The target is arsenate reductase (glutathione/glutaredoxin) from Poaceae, the grass family; its sequence, possibly one domain of the protein, is MVRGNHRLAIIDVRDEERSYQAHIAGSHHFDSGSFAARMPELVQAASGKDTLVFHCALSQVRGPTCAQMFSDYLSETKEDSGIKNIMVLERGFNGWEASGQPVCRCTDAPCKGTCC
The binder is an antibody Fv, a heavy-chain and a light-chain variable domain, and its starting sequence is VH: EVKLHQSGAELVNPGASVKISCKAPGYNLNLNTMEWVKQRPGHGLEWIGEIYLGSGSTNYNEKFKDKATFTADTSSNTAYMQLSSLTSDDSAVYYCAKGGPLYWGQGTTVTVSS VL: DIELTQSPSSMYASLGERVTITCKASQDIENELNWFQQKPGKSPKTLIYHSSNLKDGVPSRFSGSGSGQDYSLIISSLEFEDMGIYYCLQLYNYPLTFGGGTKLELK

This is the structural model for those sequences.
């Protein structure tokens, strides 16, 4: 959990994994398969945030792909989203879990970060 | 349509070092890894490791941790792999591959003379 | 390390034929499997990521399926340009590992 950073949101773009694996507490699930169609929804979910951190399993393909897609999307809009930083979580969820970092198994959408 | 350009072929003496470059123009460096891969007959494809282009963080296959060193120059969007203490076992084609999805360079042939 | 076993190691097929190539992992890799093609003297080209996602610009005759330990690459109707060697790659855990390859030749 990123402590004290209310301006950061974690965007989990894993697909089927979210339904049976743990996830990072407070993370928002925007599966890579539907990501393009759901970008307007992500803008709304990121209201009040200046930093988005994307991840998938190891953050090598789906995470960077969706992060770039969203970066391009924001560049095309004239509205000021407030997003200043788009980043990718190194080593993804699998690295997060393997390093012993806290995980959550709730089914809330979105995860409220309190259910661990 | 992503174009990765690797440096040219190398013919080197045993015990020497070689540094291979891989240029990846036009991308946000914070979003990508660069993967390095070795290919030779009889040994298939082997993952050497990766470098995160934005932070410079590295992750090496244990097999190659004393052989390969990764660096990156963010101002030129170029990743580098140095191979040290070369032997005939290091003769191979080396590829870089950029994340998101994987885009492969054209390969760099290294030949270590015996 | 996660071992990937490809089958067959080589095969012949006719134009228009449906071709299936398999990749078996030594453990469950949860769909973190890519497929790529390599032609002689050329660099690899990624076809499929996350088991079944077609990379942009790859012809729709290519598809991927599978889960757990068992994965397949399918070419629905073989074309001449599809000749080459096909590899699987797992991205589930470090170190990243490749299958041994499947050489596809025209009958």
């Amino acid at each position: 959990m990123v402590r004290g950073n209310h301006r950061l949101a974690i965007i989990d773009v894993r697909d089927e994994e979210r339904s049976y694996q743990a996830h990072i507490a407070g993370s928002h699930h925007f599966d890579s398969g539907s990501f393009a169609a759901r970008m307007p929804e992500l803008v709304q979910a990121a209201s009040g945030k200046d930093t988005l951190v994307f991840h998938c399993a190891l953050s090598q393909v789906r995470g960077p792909t969706c992060a770039q897609m969203f970066s391009d999307y924001l560049s095309e809009t004239k509205e000021d989203s407030g997003i200043k930083n788009i980043m990718v979580l190194e080593r993804g969820f699998n690295g997060w879990e393997a390093s012993g970092q806290p995980v959550c198994r709730c089914t809330d959408a979105p995860c409220k970060g309190t259910c661990c | 349509e992503v174009k990765l350009h690797q440096s040219g072929a190398e013919l080197v003496n045993p015990g020497a070092s070689v540094k291979i470059s891989c240029k990846a123009p036009g991308y946000n460096l914070n979003l990508n890894t660069m993967e390095w891969v070795k290919q030779r007959p009889g040994h298939g494809l082997e993952w050497i490791g990766e470098i995160y282009l934005g932070s410079g963080s590295t992750n090496y296959n244990e097999k190659f941790k004393d052989k390969a060193t990764f660096t990156a120059d963010t101002s030129s969007n170029t990743a580098y792999m140095q191979l040290s203490s070369l032997t005939s076992d290091d003769s191979a084609v080396y590829y870089c591959a950029k994340g998101g999805p994987l885009y492969w360079g054209q390969g760099t042939t290294v030949t270590v003379s015996s | 390390d996660i071992e990937l076993t490809q089958s067959p190691s080589s095969m012949y097929a006719s134009l228009g034929e449906r071709v299936t190539i398999t990749c078996k992992a030594s453990q469950d890799i949860e769909n973190e499997l890519n497929w790529f093609q390599q032609k002689p003297g050329k660099s690899p080209k990624t076809l499929i990521y996350h088991s079944s996602n077609l990379k942009d610009g790859v012809p729709s005759r290519f598809s991927g399926s599978g889960s757990g330990q068992d994965y397949s690459l399918i070419i629905s109707s073989l074309e001449f340009e599809d000749m080459g060697i096909y590899y699987c790659l797992q991205l589930y855990n470090y170190p990243l590992t490749f299958g041994g390859g499947t050489k596809l030749e025209l009958k």

Numbering runs sequentially along each chain. The structures and outcomes below all come from models, and no experiment has yet checked any of them.

The site on the target mixes several kinds of surface. Helices supply acidic Asp15, Glu16 and Glu17, along with Tyr20, Arg62, Ala67 and Gln68. A strand offers greasy Ile86, Met87 and Val88. Loops add Gln21, Ala57, Leu58, Gln60, Val61, Glu90 and Arg91. The heavy-chain faces the strand, Gln60 and the Glu90–Arg91 loop, while the light-chain covers the acidic helix, Arg62 and Leu58. Each mutant below is built on the reference, meaning the best design so far, and is compared with it.

What happens if light-chain Glu32, in CDR-L1, loses its charge through the substitution Glu32Ile? Predicted affinity falls sharply, so the reference stays as it is. Glu32 forms a salt bridge with the target's Arg62 and rests against Ala57, although it also sits near the like-charged Glu17. The model cannot place Ile32 reliably, but an uncharged side chain cannot pair with Arg62, which probably accounts for much of the loss.

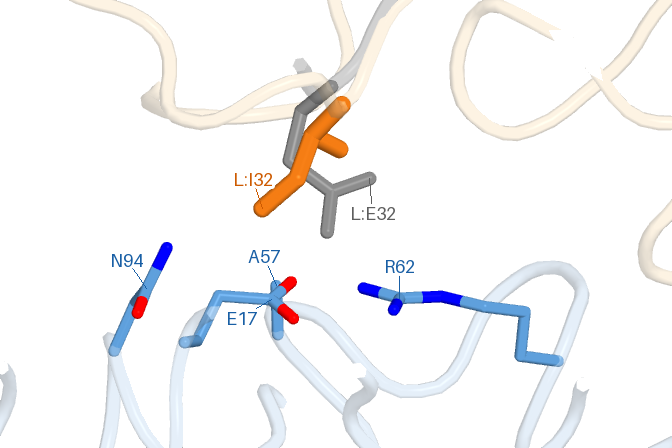
Light-chain Glu32Ile laid onto the earlier design's pose, with the old side chain in gray, the new one in orange and target residues Glu17, Ala57, Arg62 and Asn94 in blue. Each close-up shows one of several predicted models, with close polar atoms joined by dashes; some don't hold up in repeat predictions, and the text doesn't count them.

Does light-chain Tyr49, a framework residue beside CDR-L2, need its large ring, or will Tyr49Thr do? Computed binding is essentially unchanged, and the reference is kept. Tyr49 lies against the target's Val61 and Arg62; Thr49 keeps the Val61 contact and gives up the one with Arg62. That second contact seems to contribute little.

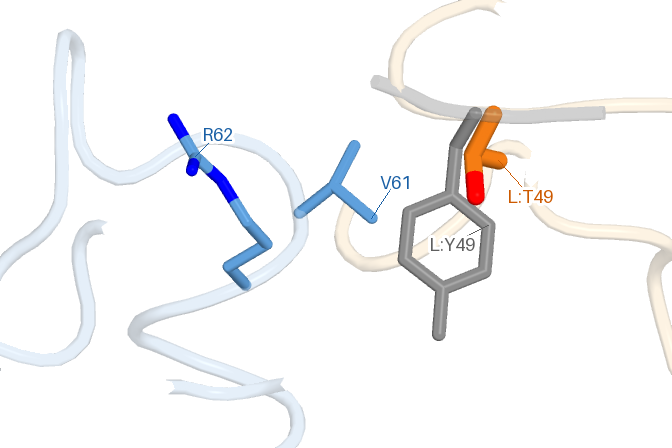
Light-chain Tyr49Thr beside target residues Val61 and Arg62.

Can heavy-chain Asn59, at the end of CDR-H2, be stripped to nothing by Asn59Gly? Again predicted affinity hardly moves, and the reference stands. Asn59 rests on the target's Arg91, and glycine has no side chain to replace it. Heavy-chain Tyr52 now makes contact with Arg91, which may make up for the loss.

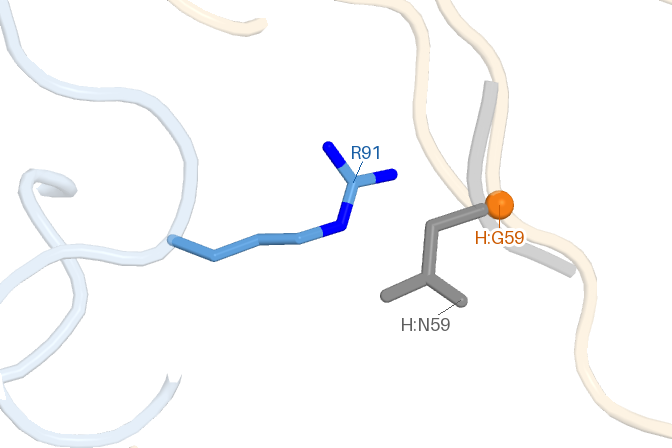
Heavy-chain Asn59Gly beside target residue Arg91.

What if heavy-chain Glu35, in CDR-H1, becomes greasy through Glu35Leu? This mutant is predicted to strengthen binding by a large margin, and it becomes the new reference. The contacts do not explain why: Glu35 hydrogen-bonds to the target's Gln60, while Leu35 makes almost no contact with it. One inference is that this position suits a nonpolar side chain better than a charged one, even at the price of a hydrogen bond.

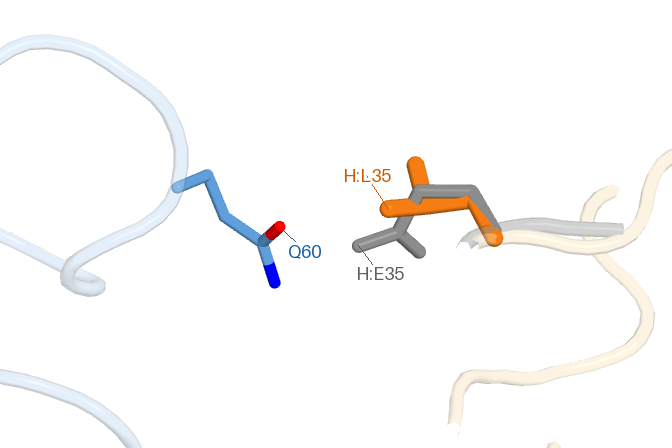
Heavy-chain Glu35Leu beside target residue Gln60.

Heavy-chain Ser57, in CDR-H2, hydrogen-bonds to the target's acidic Glu90. Would a positive charge do better, as in Ser57Arg? Computed binding goes down, and the reference is retained. Arg57 does form a salt bridge with Glu90 and lies against it, yet the backbone hydrogen bond from neighboring heavy-chain Thr58 to Arg91 disappears. The new salt bridge evidently does not pay for the change; perhaps so large a side chain is hard to accommodate here.

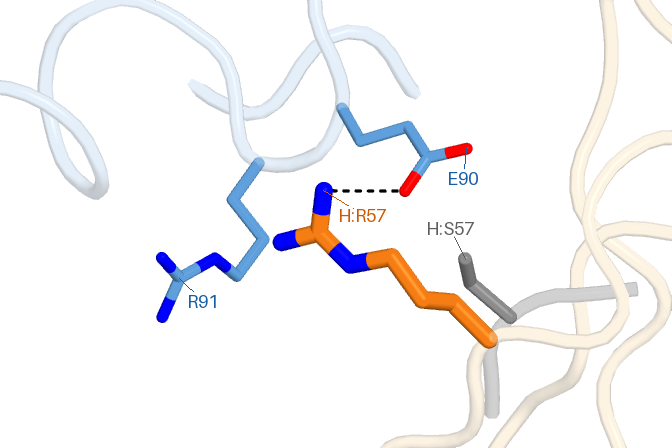
Heavy-chain Ser57Arg beside target residues Glu90 and Arg91.

Suppose the same position turns acidic while a light-chain acid gets shorter: heavy-chain Ser57Asp/light-chain Glu30Asp. Where does predicted affinity go? Nowhere much, so the reference remains. Asp57 touches Glu90 but shares its negative charge. In CDR-L1, Glu30 hydrogen-bonds to the target's Gln21, whereas Asp30 loses that bond and sits near like-charged Glu16. Heavy-chain Thr33 also loses a hydrogen bond to Gln60. These contacts look poorer than the outcome suggests, and the pair cannot show what each substitution does alone.

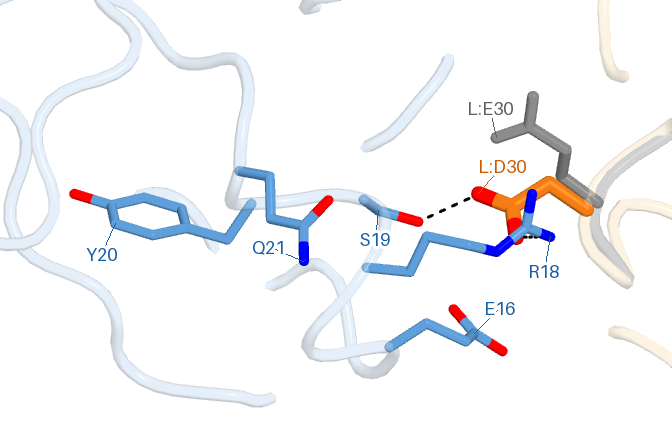
Light-chain Glu30Asp beside target residues Glu16, Arg18, Ser19, Tyr20 and Gln21.

How does the interface take heavy-chain Ser55Ala/light-chain Tyr49Arg, which removes a hydroxyl in CDR-H2 and adds a positive charge in the light-chain framework? This mutant is predicted to weaken binding severely, and the reference is unchanged. Ser55 hydrogen-bonds to Glu90, a bond alanine's side chain cannot make; Tyr49 rests on Val61. Neither new side chain is placed with confidence. Arg49 may be repelled by the target's nearby Arg62, but the blame cannot be divided between the two substitutions.

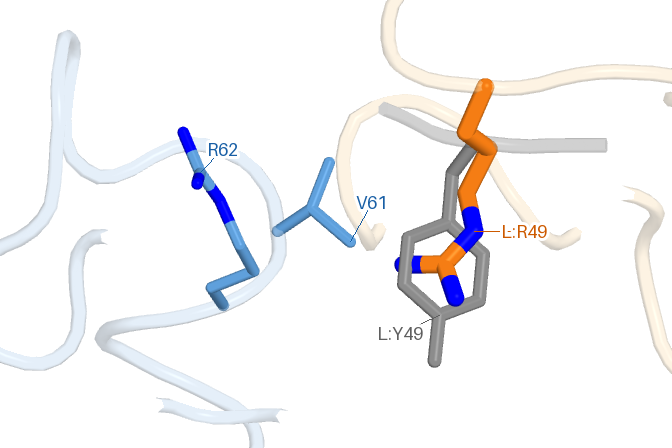
Light-chain Tyr49Arg beside target residues Val61 and Arg62.

Now light-chain position 49 receives a bigger ring while a CDR-L3 ring is removed: Tyr49Trp/Tyr94Ala, both in the light-chain. What is the balance? Predicted affinity drops steeply, and the reference stays. Trp49 keeps Val61 and adds the target's Thr65. Tyr94, however, had covered Leu58 and Arg91 and hydrogen-bonded to Gln60, and Ala94 keeps only a trace of Leu58. Nearby, light-chain Glu32 loses Ala57 and His50 loses its hydrogen bond to Arg62, while Glu30 moves against like-charged Glu17 and bonds to Tyr20. Losing Tyr94's broad contact is a likely cause, though not an isolated one.

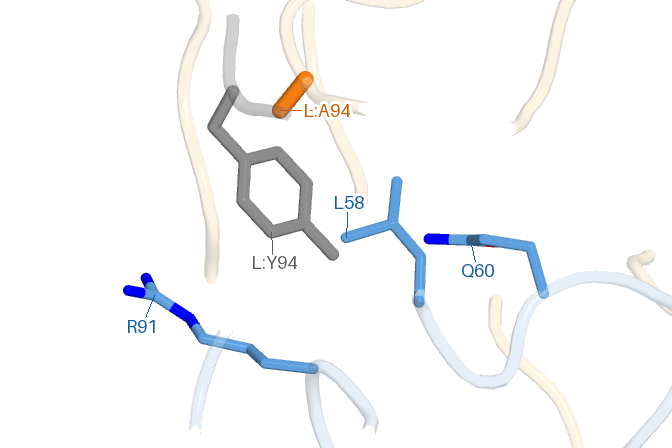
Light-chain Tyr94Ala beside target residues Leu58, Gln60 and Arg91.

Heavy-chain Gly99, in CDR-H3, has no side chain and scarcely meets Gln60. What does Gly99Asn bring? Predicted affinity rises, and this mutant becomes the reference. The Asn99 side chain hydrogen-bonds to Gln60 and to the backbone of Ser59, and rests against Gln60. Heavy-chain Thr33 gives up its own hydrogen bond to Gln60. A polar amide probably suits this polar stretch of the target.

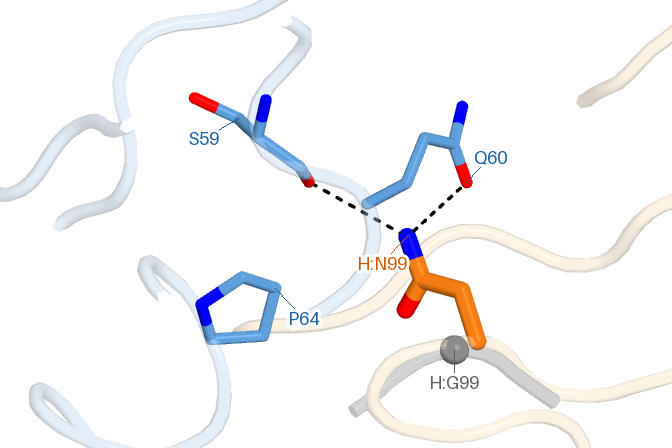
Heavy-chain Gly99Asn beside target residues Ser59, Gln60 and Pro64.

Within CDR-H1, what follows from heavy-chain Leu31Phe/Leu35Glu, a ring at one position and a restored acid at the other? Computed binding falls a long way, so the reference holds. Leu31 covers the target's Ala67, Gln68, Ile86, Met87 and Val88; Phe31 keeps most of these and gains Pro64, but loses Met87. Glu35 hardly meets Gln60, and Asn99 loses its contacts with Ser59 and Gln60. Thr33 regains its bond to Gln60, and heavy-chain Leu102 reaches Val61. The earlier gain from Glu35Leu makes the returning charge a plausible culprit, but Phe31 is not cleared.

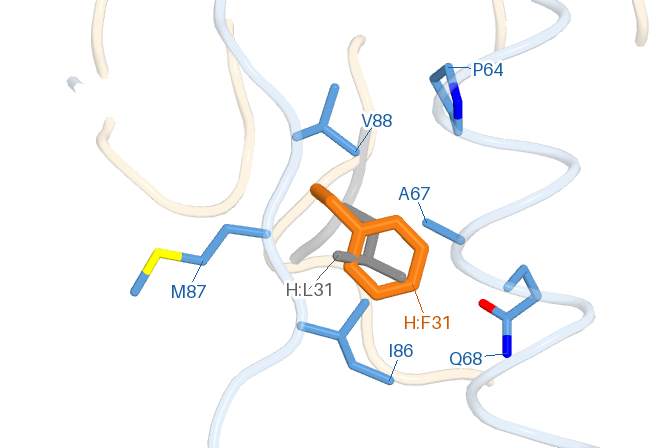
Heavy-chain Leu31Phe beside target residues Pro64, Ala67, Gln68, Ile86, Met87 and Val88.

Is a longer amide as good as asparagine, and a small hydroxyl as good as tyrosine? The mutant is heavy-chain Asn99Gln/light-chain Tyr94Ser. It is predicted to weaken binding greatly, and the reference is kept. Asn99 bonds to Ser59 and Gln60, and Tyr94 covers Leu58 and Arg91 while bonding to Gln60. Neither replacement has a trustworthy position in the model. Serine is certainly too small to match tyrosine's contact area, but the share owed to Gln99 is unknown.

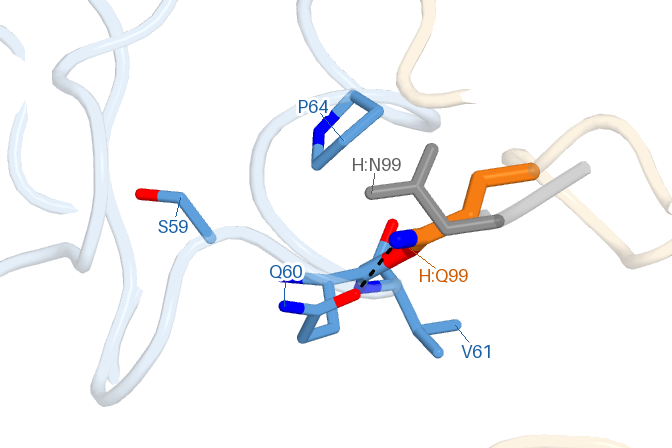
Heavy-chain Asn99Gln beside target residues Ser59, Gln60, Val61 and Pro64.

Can heavy-chain Tyr52, in CDR-H2, shrink to serine by Tyr52Ser? Predicted affinity is far lower, and the reference does not change. Tyr52 lies against Glu90, and its side chain hydrogen-bonds to the backbone of Arg91. Ser52 bonds to Glu90 instead. In CDR-H3, Asn99 loses its bond to Ser59, and Gly100 loses its backbone hydrogen bond to Thr65. Serine probably offers too little surface to replace the ring.

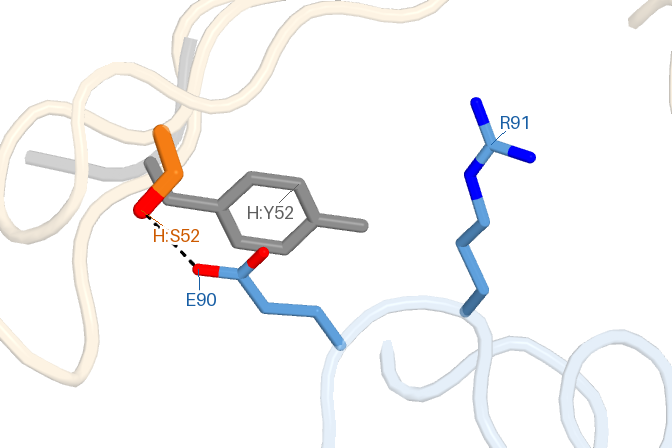
Heavy-chain Tyr52Ser beside target residues Glu90 and Arg91.

What if the greasy contact at heavy-chain 31 is enlarged further, and light-chain 30 turns positive to face the acidic helix: heavy-chain Leu31Trp/light-chain Glu30Arg? Computed binding goes down markedly, leaving the reference in place. Trp31 keeps Gln68, Ile86 and Val88 and adds Ser71, but loses Ala67 and Met87. Arg30 lies on Gln21 without the hydrogen bond Glu30 had made. Tryptophan may be too large for the surface leucine covers, though the pairing leaves this unproven.

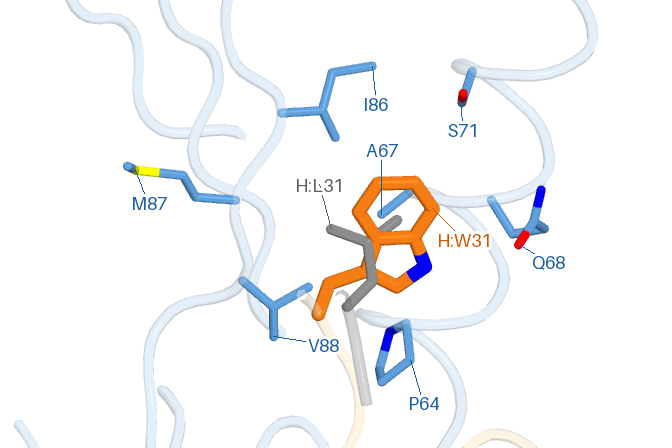
Heavy-chain Leu31Trp beside target residues Pro64, Ala67, Gln68, Ser71, Ile86, Met87 and Val88.

And if light-chain position 30 is emptied while CDR-L3 gains a larger ring, as in light-chain Glu30Gly/Tyr92Trp? Predicted affinity is higher, and this mutant becomes the reference. Gly30 gives up the bond to Gln21 and only grazes Glu16, Glu17 and Tyr20. Trp92 keeps the backbone hydrogen bond to Asn94 that Tyr92 made, and its ring now covers Glu17, Gln21 and Ala57. Asn99 loses its bond to Ser59. The added aromatic surface is a reasonable explanation, but removing an acid near target acids could also help.

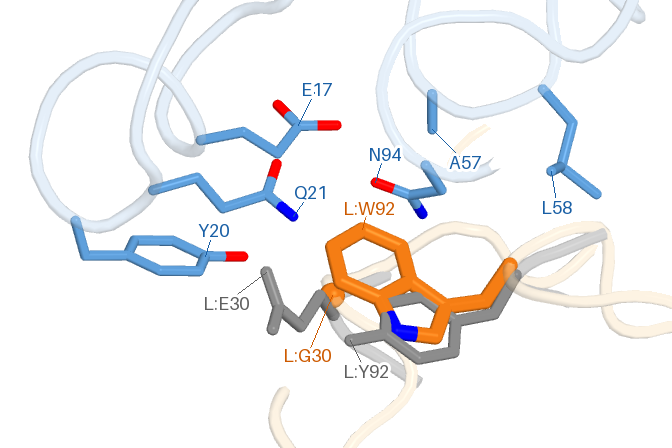
Light-chain Glu30Gly and Tyr92Trp beside target residues Glu17, Tyr20, Gln21, Ala57, Leu58 and Asn94.

Heavy-chain Thr58, in CDR-H2, reaches Arg91 through a backbone hydrogen bond. Does its side chain matter, as Thr58Ala asks? Computed binding stays level, and the reference is retained. The bond to Arg91 is gone and Ala58 holds no lasting contact with the target, so neither the bond nor the side chain appears essential.

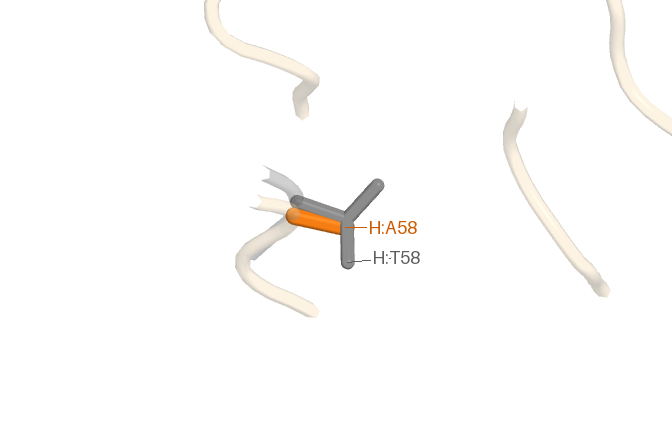
Heavy-chain Thr58Ala, with no target residue close enough to be drawn.

Finally, does one extra methyl group help at heavy-chain 57, in Ser57Thr? Predicted affinity is about the same, and the reference stays. Thr57 swaps serine's hydrogen bond to Glu90 for simple contact with it, an exchange that seems to be neutral.

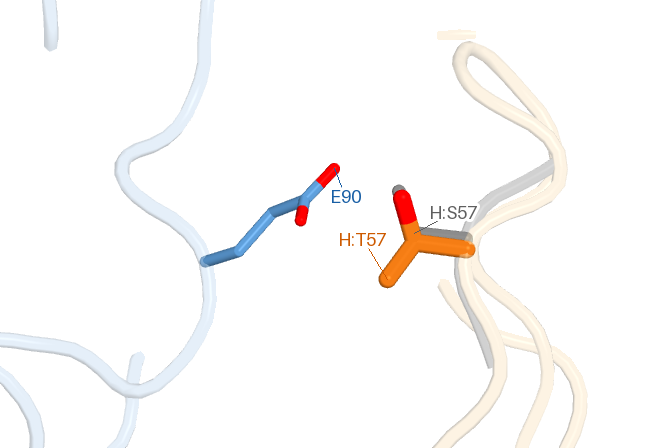
Heavy-chain Ser57Thr beside target residue Glu90.

The best design therefore carries heavy-chain Glu35Leu/Gly99Asn and light-chain Glu30Gly/Tyr92Trp, and its predicted affinity is far higher than that of the start: VH: EVKLHQSGAELVNPGASVKISCKAPGYNLNLNTMLWVKQRPGHGLEWIGEIYLGSGSTNYNEKFKDKATFTADTSSNTAYMQLSSLTSDDSAVYYCAKNGPLYWGQGTTVTVSS VL: DIELTQSPSSMYASLGERVTITCKASQDIGNELNWFQQKPGKSPKTLIYHSSNLKDGVPSRFSGSGSGQDYSLIISSLEFEDMGIYYCLQLWNYPLTFGGGTKLELK

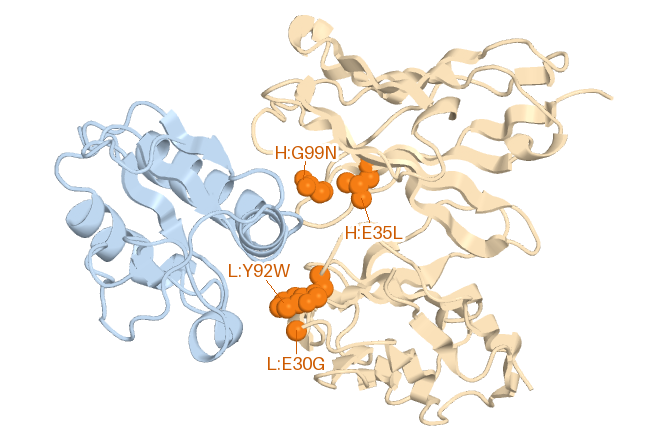
The whole final complex, with the target in pale blue, the binder in pale orange and the side chains that differ from the start as orange spheres.

What does this target want from a binder? The predictions favor a polar, close-fitting center around Gln60, with asparagine at heavy-chain 99, and a nonpolar leucine rather than an acid at heavy-chain 35. They favor keeping tyrosine at heavy-chain 52, against Glu90 and Arg91, and an acid at light-chain 32 to pair with Arg62. Leucine at heavy-chain 31 suits the greasy strand; larger rings there appear only in mutants that lose affinity, always beside a second substitution. Tyrosine at light-chain 94 looks valuable for the same kind of reason, with the same doubt. Tryptophan at light-chain 92 together with glycine at 30 is favored as a pair.

Other positions are more forgiving. Heavy-chain 58 and 59 tolerate small residues, and light-chain 49 accepts threonine. Heavy-chain 57 accepts serine or threonine, and aspartate in a paired mutant, but arginine there is best avoided despite its salt bridge. Arginine at light-chain 49 or 30 is also suspect, though never tested alone. The broader lesson is that a new contact counts only if the rest of the interface can keep its own.